Nanobody substitutions against a Pontibacillus SH3 domain-containing protein

The nanobody in this run covers a face of an SH3 domain-containing protein from Pontibacillus, where strands bearing tryptophans and tyrosines are bordered by loops carrying glutamates. All structures and binding effects described here are computed, and only experiments could confirm them.

Target sequence: MIFEVIKEHQSSQQEPIQLKVGDHVSFTDRLSGPEGWERWIYCYSDETKLEGWVPEQIIYKFKENQGVLMRDYVAKELDVKVGDKFQLIEELNGWIRGRLISSNEEGWLPKDYIEPSRE

Starting nanobody: QVQLQESGGGLVQAGGSLRLSCVASGRTFSDDLMVWFRQAPGKERKFVAAITAVGTSYAESVKGRFTISRDNAKNTVHLQMNSLKPEDTAVYYCHSQLTPPGRAYWGKGTQVTVSS

Numbering runs sequentially along each chain and follows no antibody scheme. Substitutions are always in the binder, and target residues are identified as such. Each trial modifies the baseline, the best design up to that point.

1. What happens with V54R+G102Y, given that Val54 in CDR2 grazes target Glu35 and the backbone of Gly102 in CDR3 hydrogen-bonds to target Glu77? The variant ranks worse. It finds no reliable binding position, so contacts cannot show which substitution is responsible.

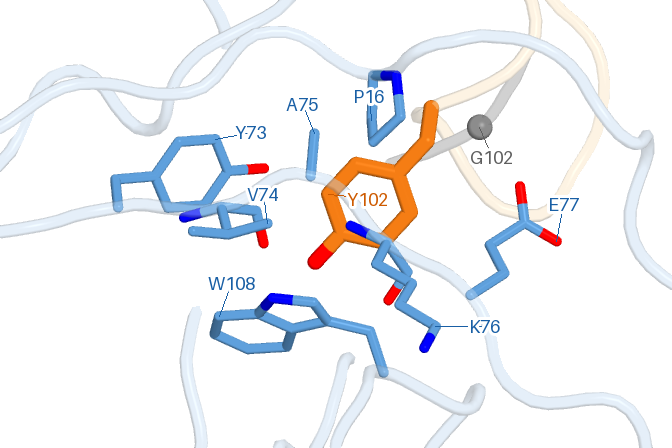
G102Y is overlaid on the earlier pose near target Tyr73, Glu77 and Trp108, with the old side chain gray, the new one orange and target residues blue. Throughout, dashed lines are the polar contacts of just the one model drawn; a bond that most other predictions lack is treated as absent in the text.

2. How does L33Y+V35T+T99S fare? In CDR1, Leu33 rests against target Leu31, Pro34, Trp37 and Trp53, and Val35 brushes that last ring; Thr99 in CDR3 meets target Trp95 and hydrogen-bonds to Glu77. The combination is predicted to be damaging. Its placement is uncertain, perhaps because several nonpolar contacts are altered together.

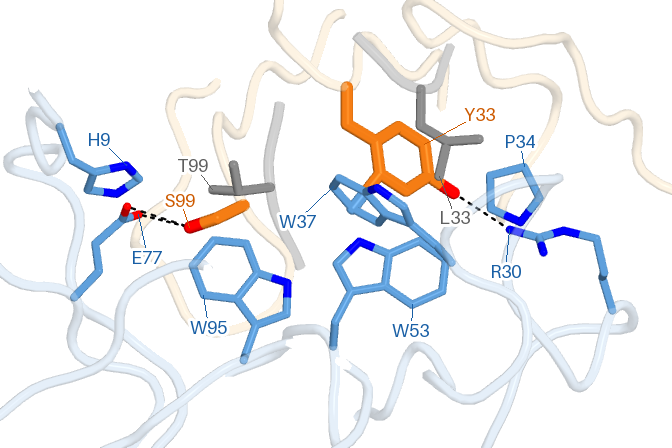
L33Y and T99S are shown with target Pro34, Trp37, Trp53, Glu77 and Trp95.

3. Val35 skims target Trp53, Thr52 in CDR2 lies against target Pro34, and Gly102 bonds to target Glu77, so what does V35Y+T52V+G102R do? It gives a poorer predicted binder. Two side chains grow considerably and might crowd the interface, but no dependable pose confirms this.

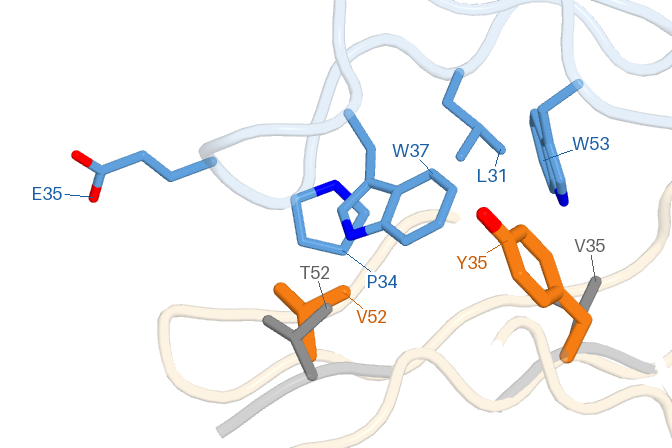
V35Y and T52V are overlaid on the earlier pose beside target Pro34, Trp37 and Trp53.

4. What follows from S57N+Q97I, where Ser57 in CDR2 lightly meets target residues 31–34, and Gln97 in CDR3 contacts target Trp37 and Trp53, hydrogen-bonding to the latter? The predicted effect is negative. The pose is unresolved, though isoleucine's inability to make that side-chain hydrogen bond may contribute.

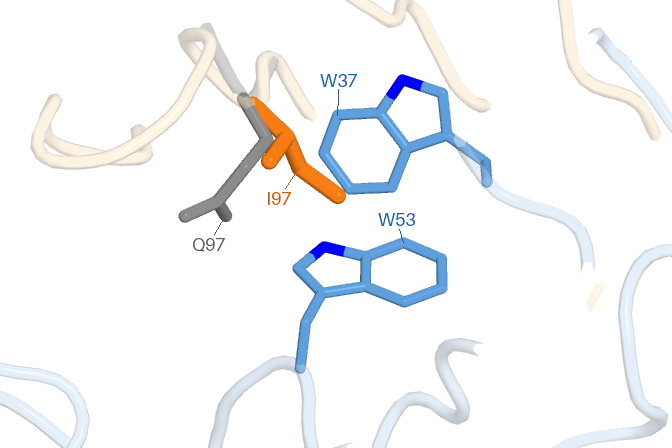
Q97I is overlaid on the earlier pose with target Trp37 and Trp53.

5. With Thr52 on target Pro34 and Pro101 in CDR3 among target Trp40, Ala75, Trp95 and Trp108, how does T52N+P101M compare? It ranks far better and becomes the baseline. Asn52 keeps the proline contact, while Met101 retains all three tryptophans and reaches target Tyr73 and Glu77. Flexible methionine plausibly fills this aromatic pocket more fully, although the substitutions are not tested separately. The gain comes despite Gly102 losing its hydrogen bond to target Glu77.

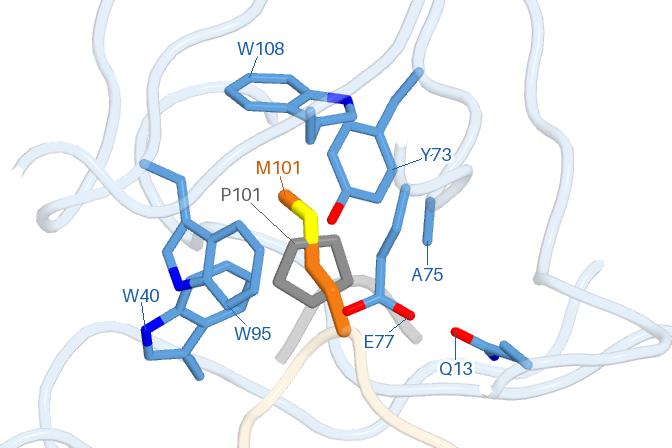
P101M is shown among target Trp40, Tyr73, Glu77, Trp95 and Trp108.

6. What is the effect of H95F+P100V in CDR3, where His95 hydrogen-bonds to target Trp53 and Pro100 leans on target Trp37 and Trp40? The pair is predicted to be advantageous and is carried forward. Phe95 sits against target Tyr42 and Trp53, and Val100 adds target Trp53 and Trp95 to the proline's partners. Broader hydrophobic contact probably outweighs the lost hydrogen bond.

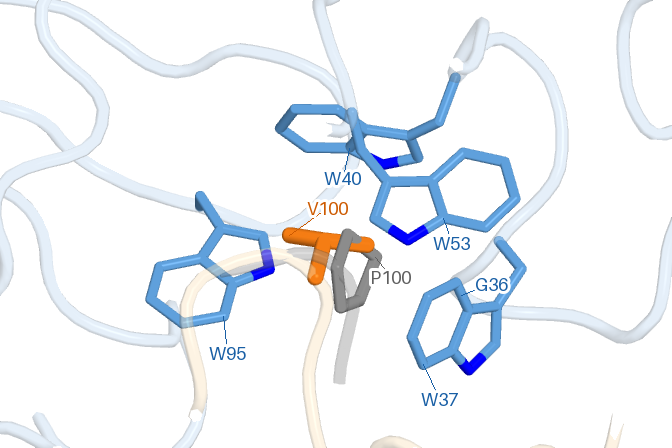
P100V is shown with target Trp37, Trp40, Trp53 and Trp95.

7. Leu33 now contacts target Pro34 and Trp37, and Thr56 in CDR2 grazes target Gly33 and Pro34; how does L33Y+T56W perform? It is far inferior by the score. Both new rings meet the same partners as before, and Ser57 loses a hydrogen bond to target Ser32. The added bulk seems to buy nothing, but the size of the drop is unexplained.

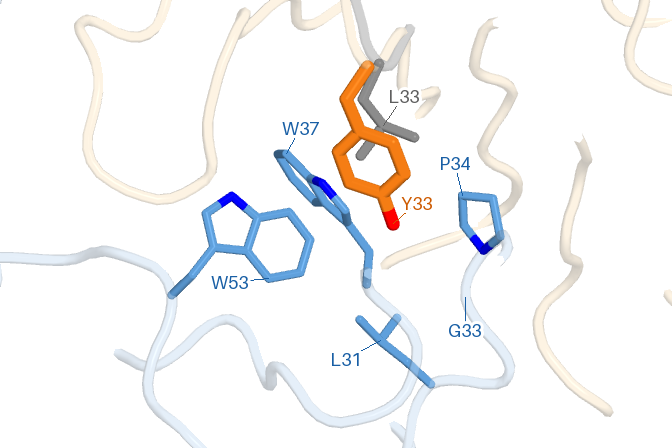
L33Y is shown beside target Leu31, Pro34, Trp37 and Trp53.

8. What comes of L98D+M101F+R103P in CDR3? Leu98 brushes target Trp37, Met101 occupies the aromatic pocket, and Arg103 contacts target Ser12, with a backbone hydrogen bond. This variant ranks worse. Asp98 stays marginal, Phe101 misses target Tyr73, and Pro103, lacking a backbone NH, makes no hydrogen bond. Ala104 also loses its bond to target Gln14, so weakened anchoring of the loop may matter.

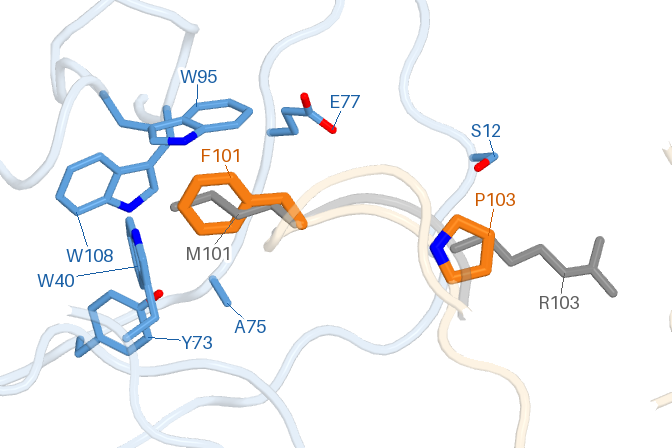
M101F and R103P are shown with target Ser12, Trp40, Tyr73, Trp95 and Trp108.

9. How does Q97Y+G102D fare, when Gln97 touches target Trp37 and bonds to Trp53, and the Gly102 backbone now bonds to target Gln14? The predicted effect is strongly negative. The nanobody docks differently, with Tyr97 on target His24 and Phe62 and Asp102 near the like-charged target Asp46. The original arrangement apparently accommodates one or both substitutions badly.

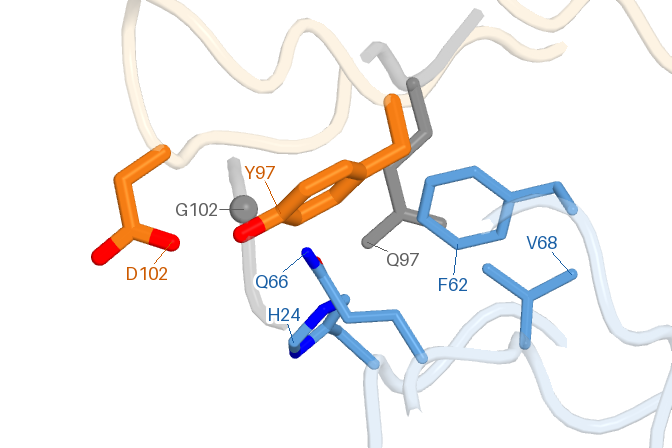
Q97Y and G102D are shown in an overlay of the two designs, with target His24, Phe62, Gln66 and Val68.

10. Thr99 rests on target Trp95, and Val100 and Met101 lie among the target's tryptophans, so what does T99R+V100P+M101G bring? The result is a much poorer predicted binder, without a trustworthy pose. Glycine leaves no side chain to fill the pocket, a likely contributor.

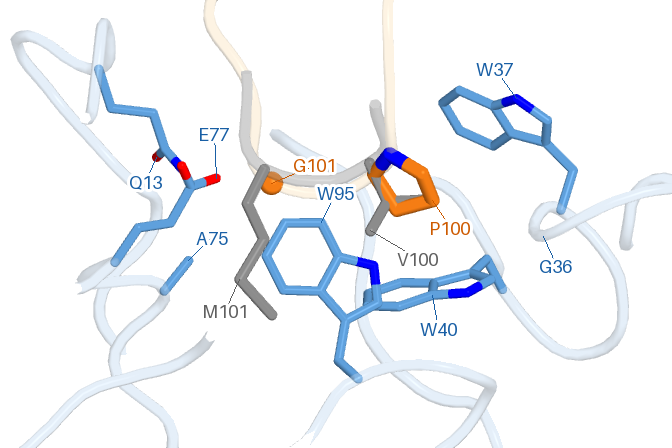
M101G and V100P are shown with target Trp37, Trp40, Glu77 and Trp95.

11. What about F95I+M101Y+G102L, which replaces the ring on target Tyr42 and Trp53, the pocket methionine, and the glycine bonded to target Gln14? It ranks far worse. No clear binding mode emerges, suggesting that hydrophobic character alone is insufficient without a suitable shape.

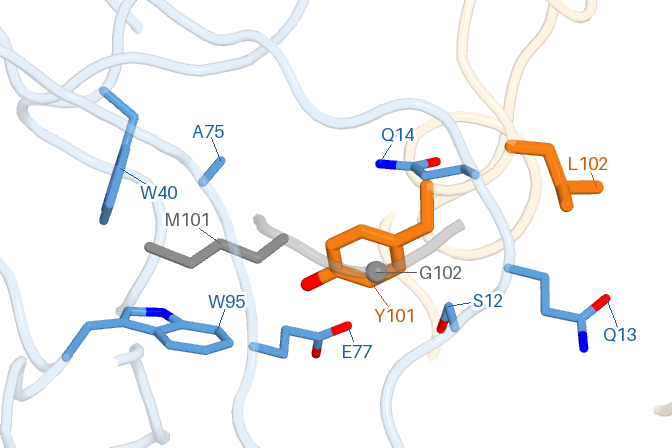
M101Y and G102L are overlaid on the earlier pose near target Gln14, Trp40, Glu77 and Trp95.

12. How does M101L+G102S compare, again replacing the pocket methionine and the glycine bonded to target Gln14? It is predicted to be tolerated, ranking about level, and the baseline stays. Leu101 keeps target Ala75, Glu77, Trp95 and Trp108, loses Trp40 and Tyr73, and gains a backbone hydrogen bond to Gln13. Ser102 only skims the surface. Gains and losses may roughly cancel.

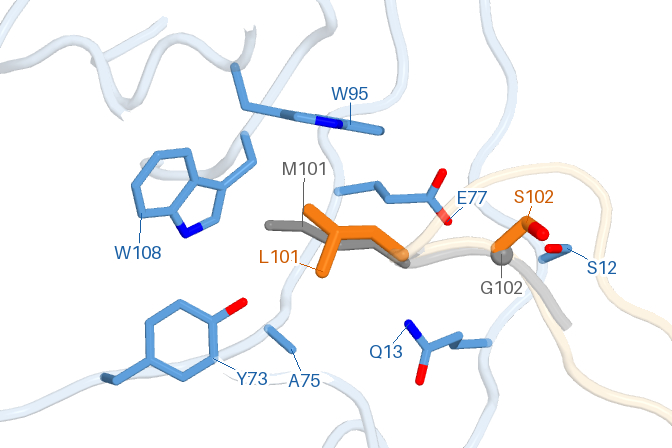
M101L and G102S are shown with target Ser12, Gln13, Glu77, Trp95 and Trp108.

13. With Leu33 on target Pro34 and Trp37, and Gly102 bonded to target Gln14, what does L33N+G102T do? It is predicted to be highly damaging. Asn33 retains only the tryptophan, Thr102 makes faint contact, and Ser57 loses its bond to target Ser32. A polar amide probably suits this nonpolar patch less well, and threonine's branching may constrain CDR3.

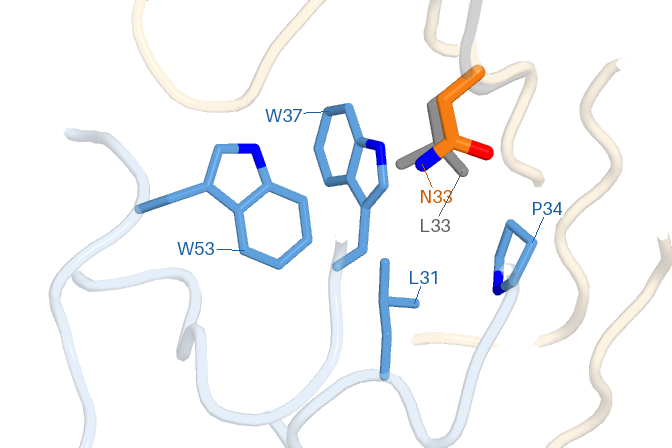
L33N is shown beside target Leu31, Pro34, Trp37 and Trp53.

14. What results from L33V+A50M, which changes the same leucine and a CDR2 alanine with no steady target contact? The design is inferior by the score. Val33 keeps only target Trp37, while Met50 reaches target Pro34 and Trp37. Framework contacts with target Tyr44 and Thr28 disappear, as does the Ser57 bond, so the repacking may disturb the wider fit.

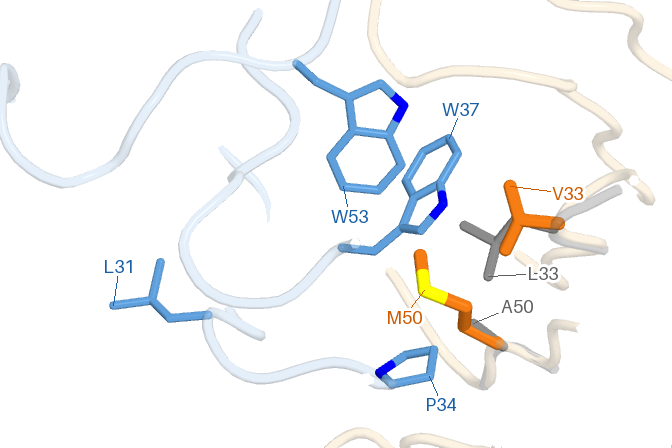
L33V and A50M are shown with target Leu31, Pro34, Trp37 and Trp53.

15. Val54 and Thr56 hover by the target loop spanning Gly33 to Glu35, and Gly102 bonds to target Gln14; how does V54R+T56K+G102S fare? It is a better predicted binder and becomes the baseline. Arg54 lies against target Glu35, Lys56 and Ser102 make light contacts, and the Met101 backbone bonds to target Gln13, although hydrogen bonds to target Ser32 and Gln14 go. Positive charge near the glutamate may help, but V54R also appears in trial 1, and no substitution here is isolated.

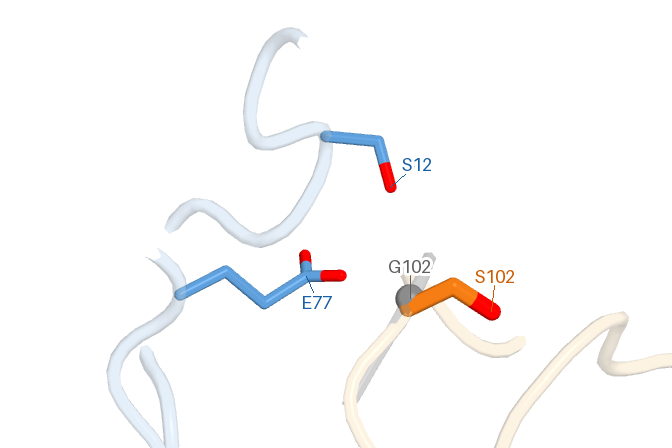
G102S is shown with target Ser12 and Glu77.

16. What does N52T+F95H do, when Asn52 now contacts target Glu35 and bonds to its backbone, and Phe95 lies on target Tyr42 and Trp53? Restoring these starting residues ranks far worse. Thr52 touches target Pro34 instead, and His95 keeps only target Tyr42. Although Ser57 regains its bonds to target Ser32, the asparagine, the phenylalanine or both appear more valuable.

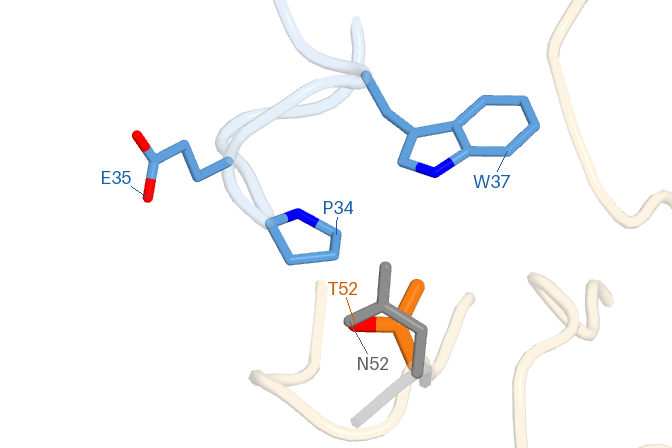
N52T is shown beside target Pro34, Glu35 and Trp37.

17. How does T99Y+S102Y perform, with Thr99 on target Trp95 and Ser102 grazing target Ser12, Gln13 and Glu77? The predicted effect is sharply negative. Tyr99 keeps the tryptophan and hydrogen-bonds to target Tyr113, while Tyr102 meets target Ser12 and bonds through its backbone to Glu77. However, Met101 loses its bond to target Gln13 and Arg103 moves off target Ser12, suggesting that the rings displace the loop.

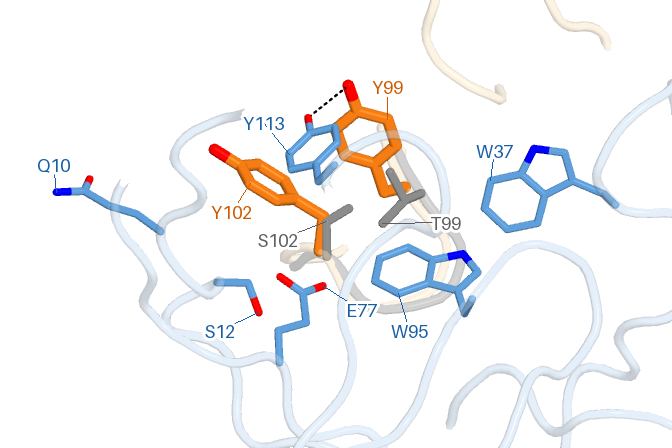
S102Y and T99Y are shown with target Ser12, Glu77, Trp95 and Tyr113.

18. What follows from T99P+V100R, given Thr99 on target Trp95 and Val100 among target Trp37, Trp40, Trp53 and Trp95? This is a far poorer predicted binder. Pro99 only brushes target His9, Arg100 loses target Trp40 and Trp53, and the backbone hydrogen bonds of CDR3 rearrange. A long, charged side chain probably fits this cluster less snugly than valine.

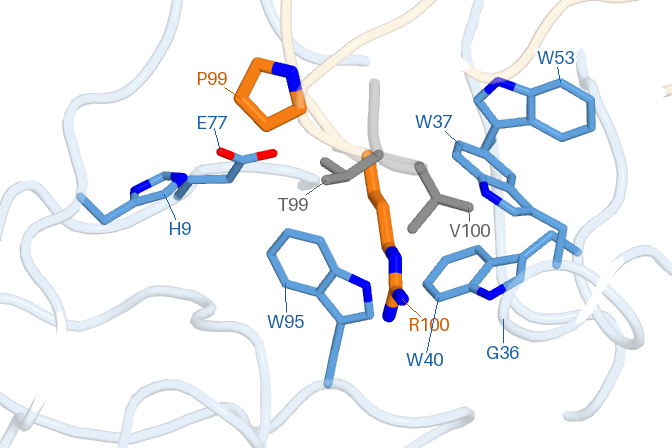
V100R and T99P are shown with target His9, Trp37, Trp40, Trp53 and Trp95.

19. Phe95 covers target Tyr42 and Trp53, and Ser102 sits near target Glu77, so what does F95W+S102D do? It ranks far worse. The binder's new tryptophan trades target Tyr42 for Trp37, Asp102 lies close to the negative glutamate, and Met101 loses its bond to target Gln13. Charge repulsion is a likely factor, possibly compounded by the larger ring.

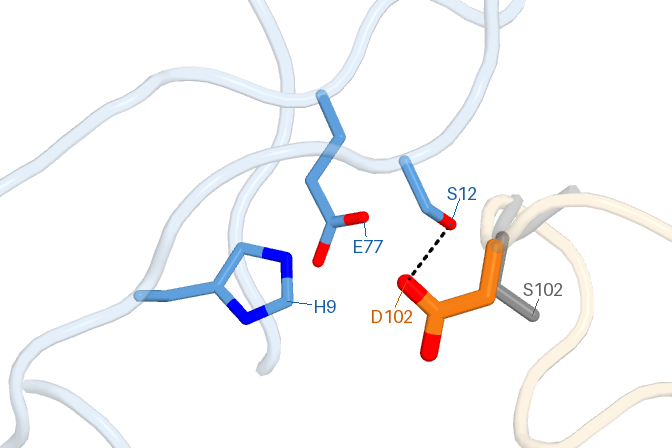
S102D is shown with target His9, Ser12 and Glu77.

The best design overall comes from trial 15 and carries T52N+V54R+T56K+H95F+P100V+P101M+G102S. It ranks far better than the start, and its interface is predicted with confidence.

Final nanobody: QVQLQESGGGLVQAGGSLRLSCVASGRTFSDDLMVWFRQAPGKERKFVAAINARGKSYAESVKGRFTISRDNAKNTVHLQMNSLKPEDTAVYYCFSQLTVMSRAYWGKGTQVTVSS

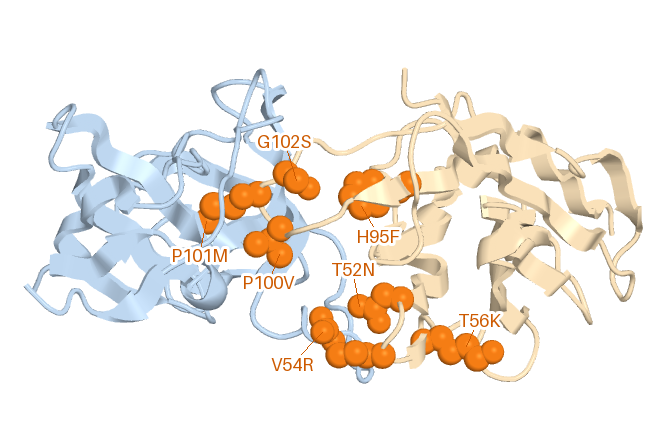
The final complex is shown with the target pale blue, the binder pale orange and the side chains that differ from the start as orange spheres.

Because every trial combines substitutions, preferences at single positions remain inferences. The predictions favor a CDR3 that fits nonpolar side chains against the target's aromatic rings: phenylalanine at 95 on target Tyr42 and Trp53, compact valine at 100 among the tryptophans, and methionine, or possibly leucine, at 101 by target Trp95 and Trp108. They also favor keeping Gln97 for its hydrogen bond to target Trp53, Thr99 against target Trp95, and Leu33 against target Trp37.

Around this core, the favored design presents Asn52, Arg54 and Ser57 to target Glu35, with Lys56 nearby. Arg103 bonds through its backbone to target Ser12, and framework Arg45 forms a salt bridge with target Glu51.

Position 102 does best with glycine or serine. The predictions argue against bulk or negative charge there, against tyrosine at 33, 97 or 99, and against glycine or aromatic rings at 101.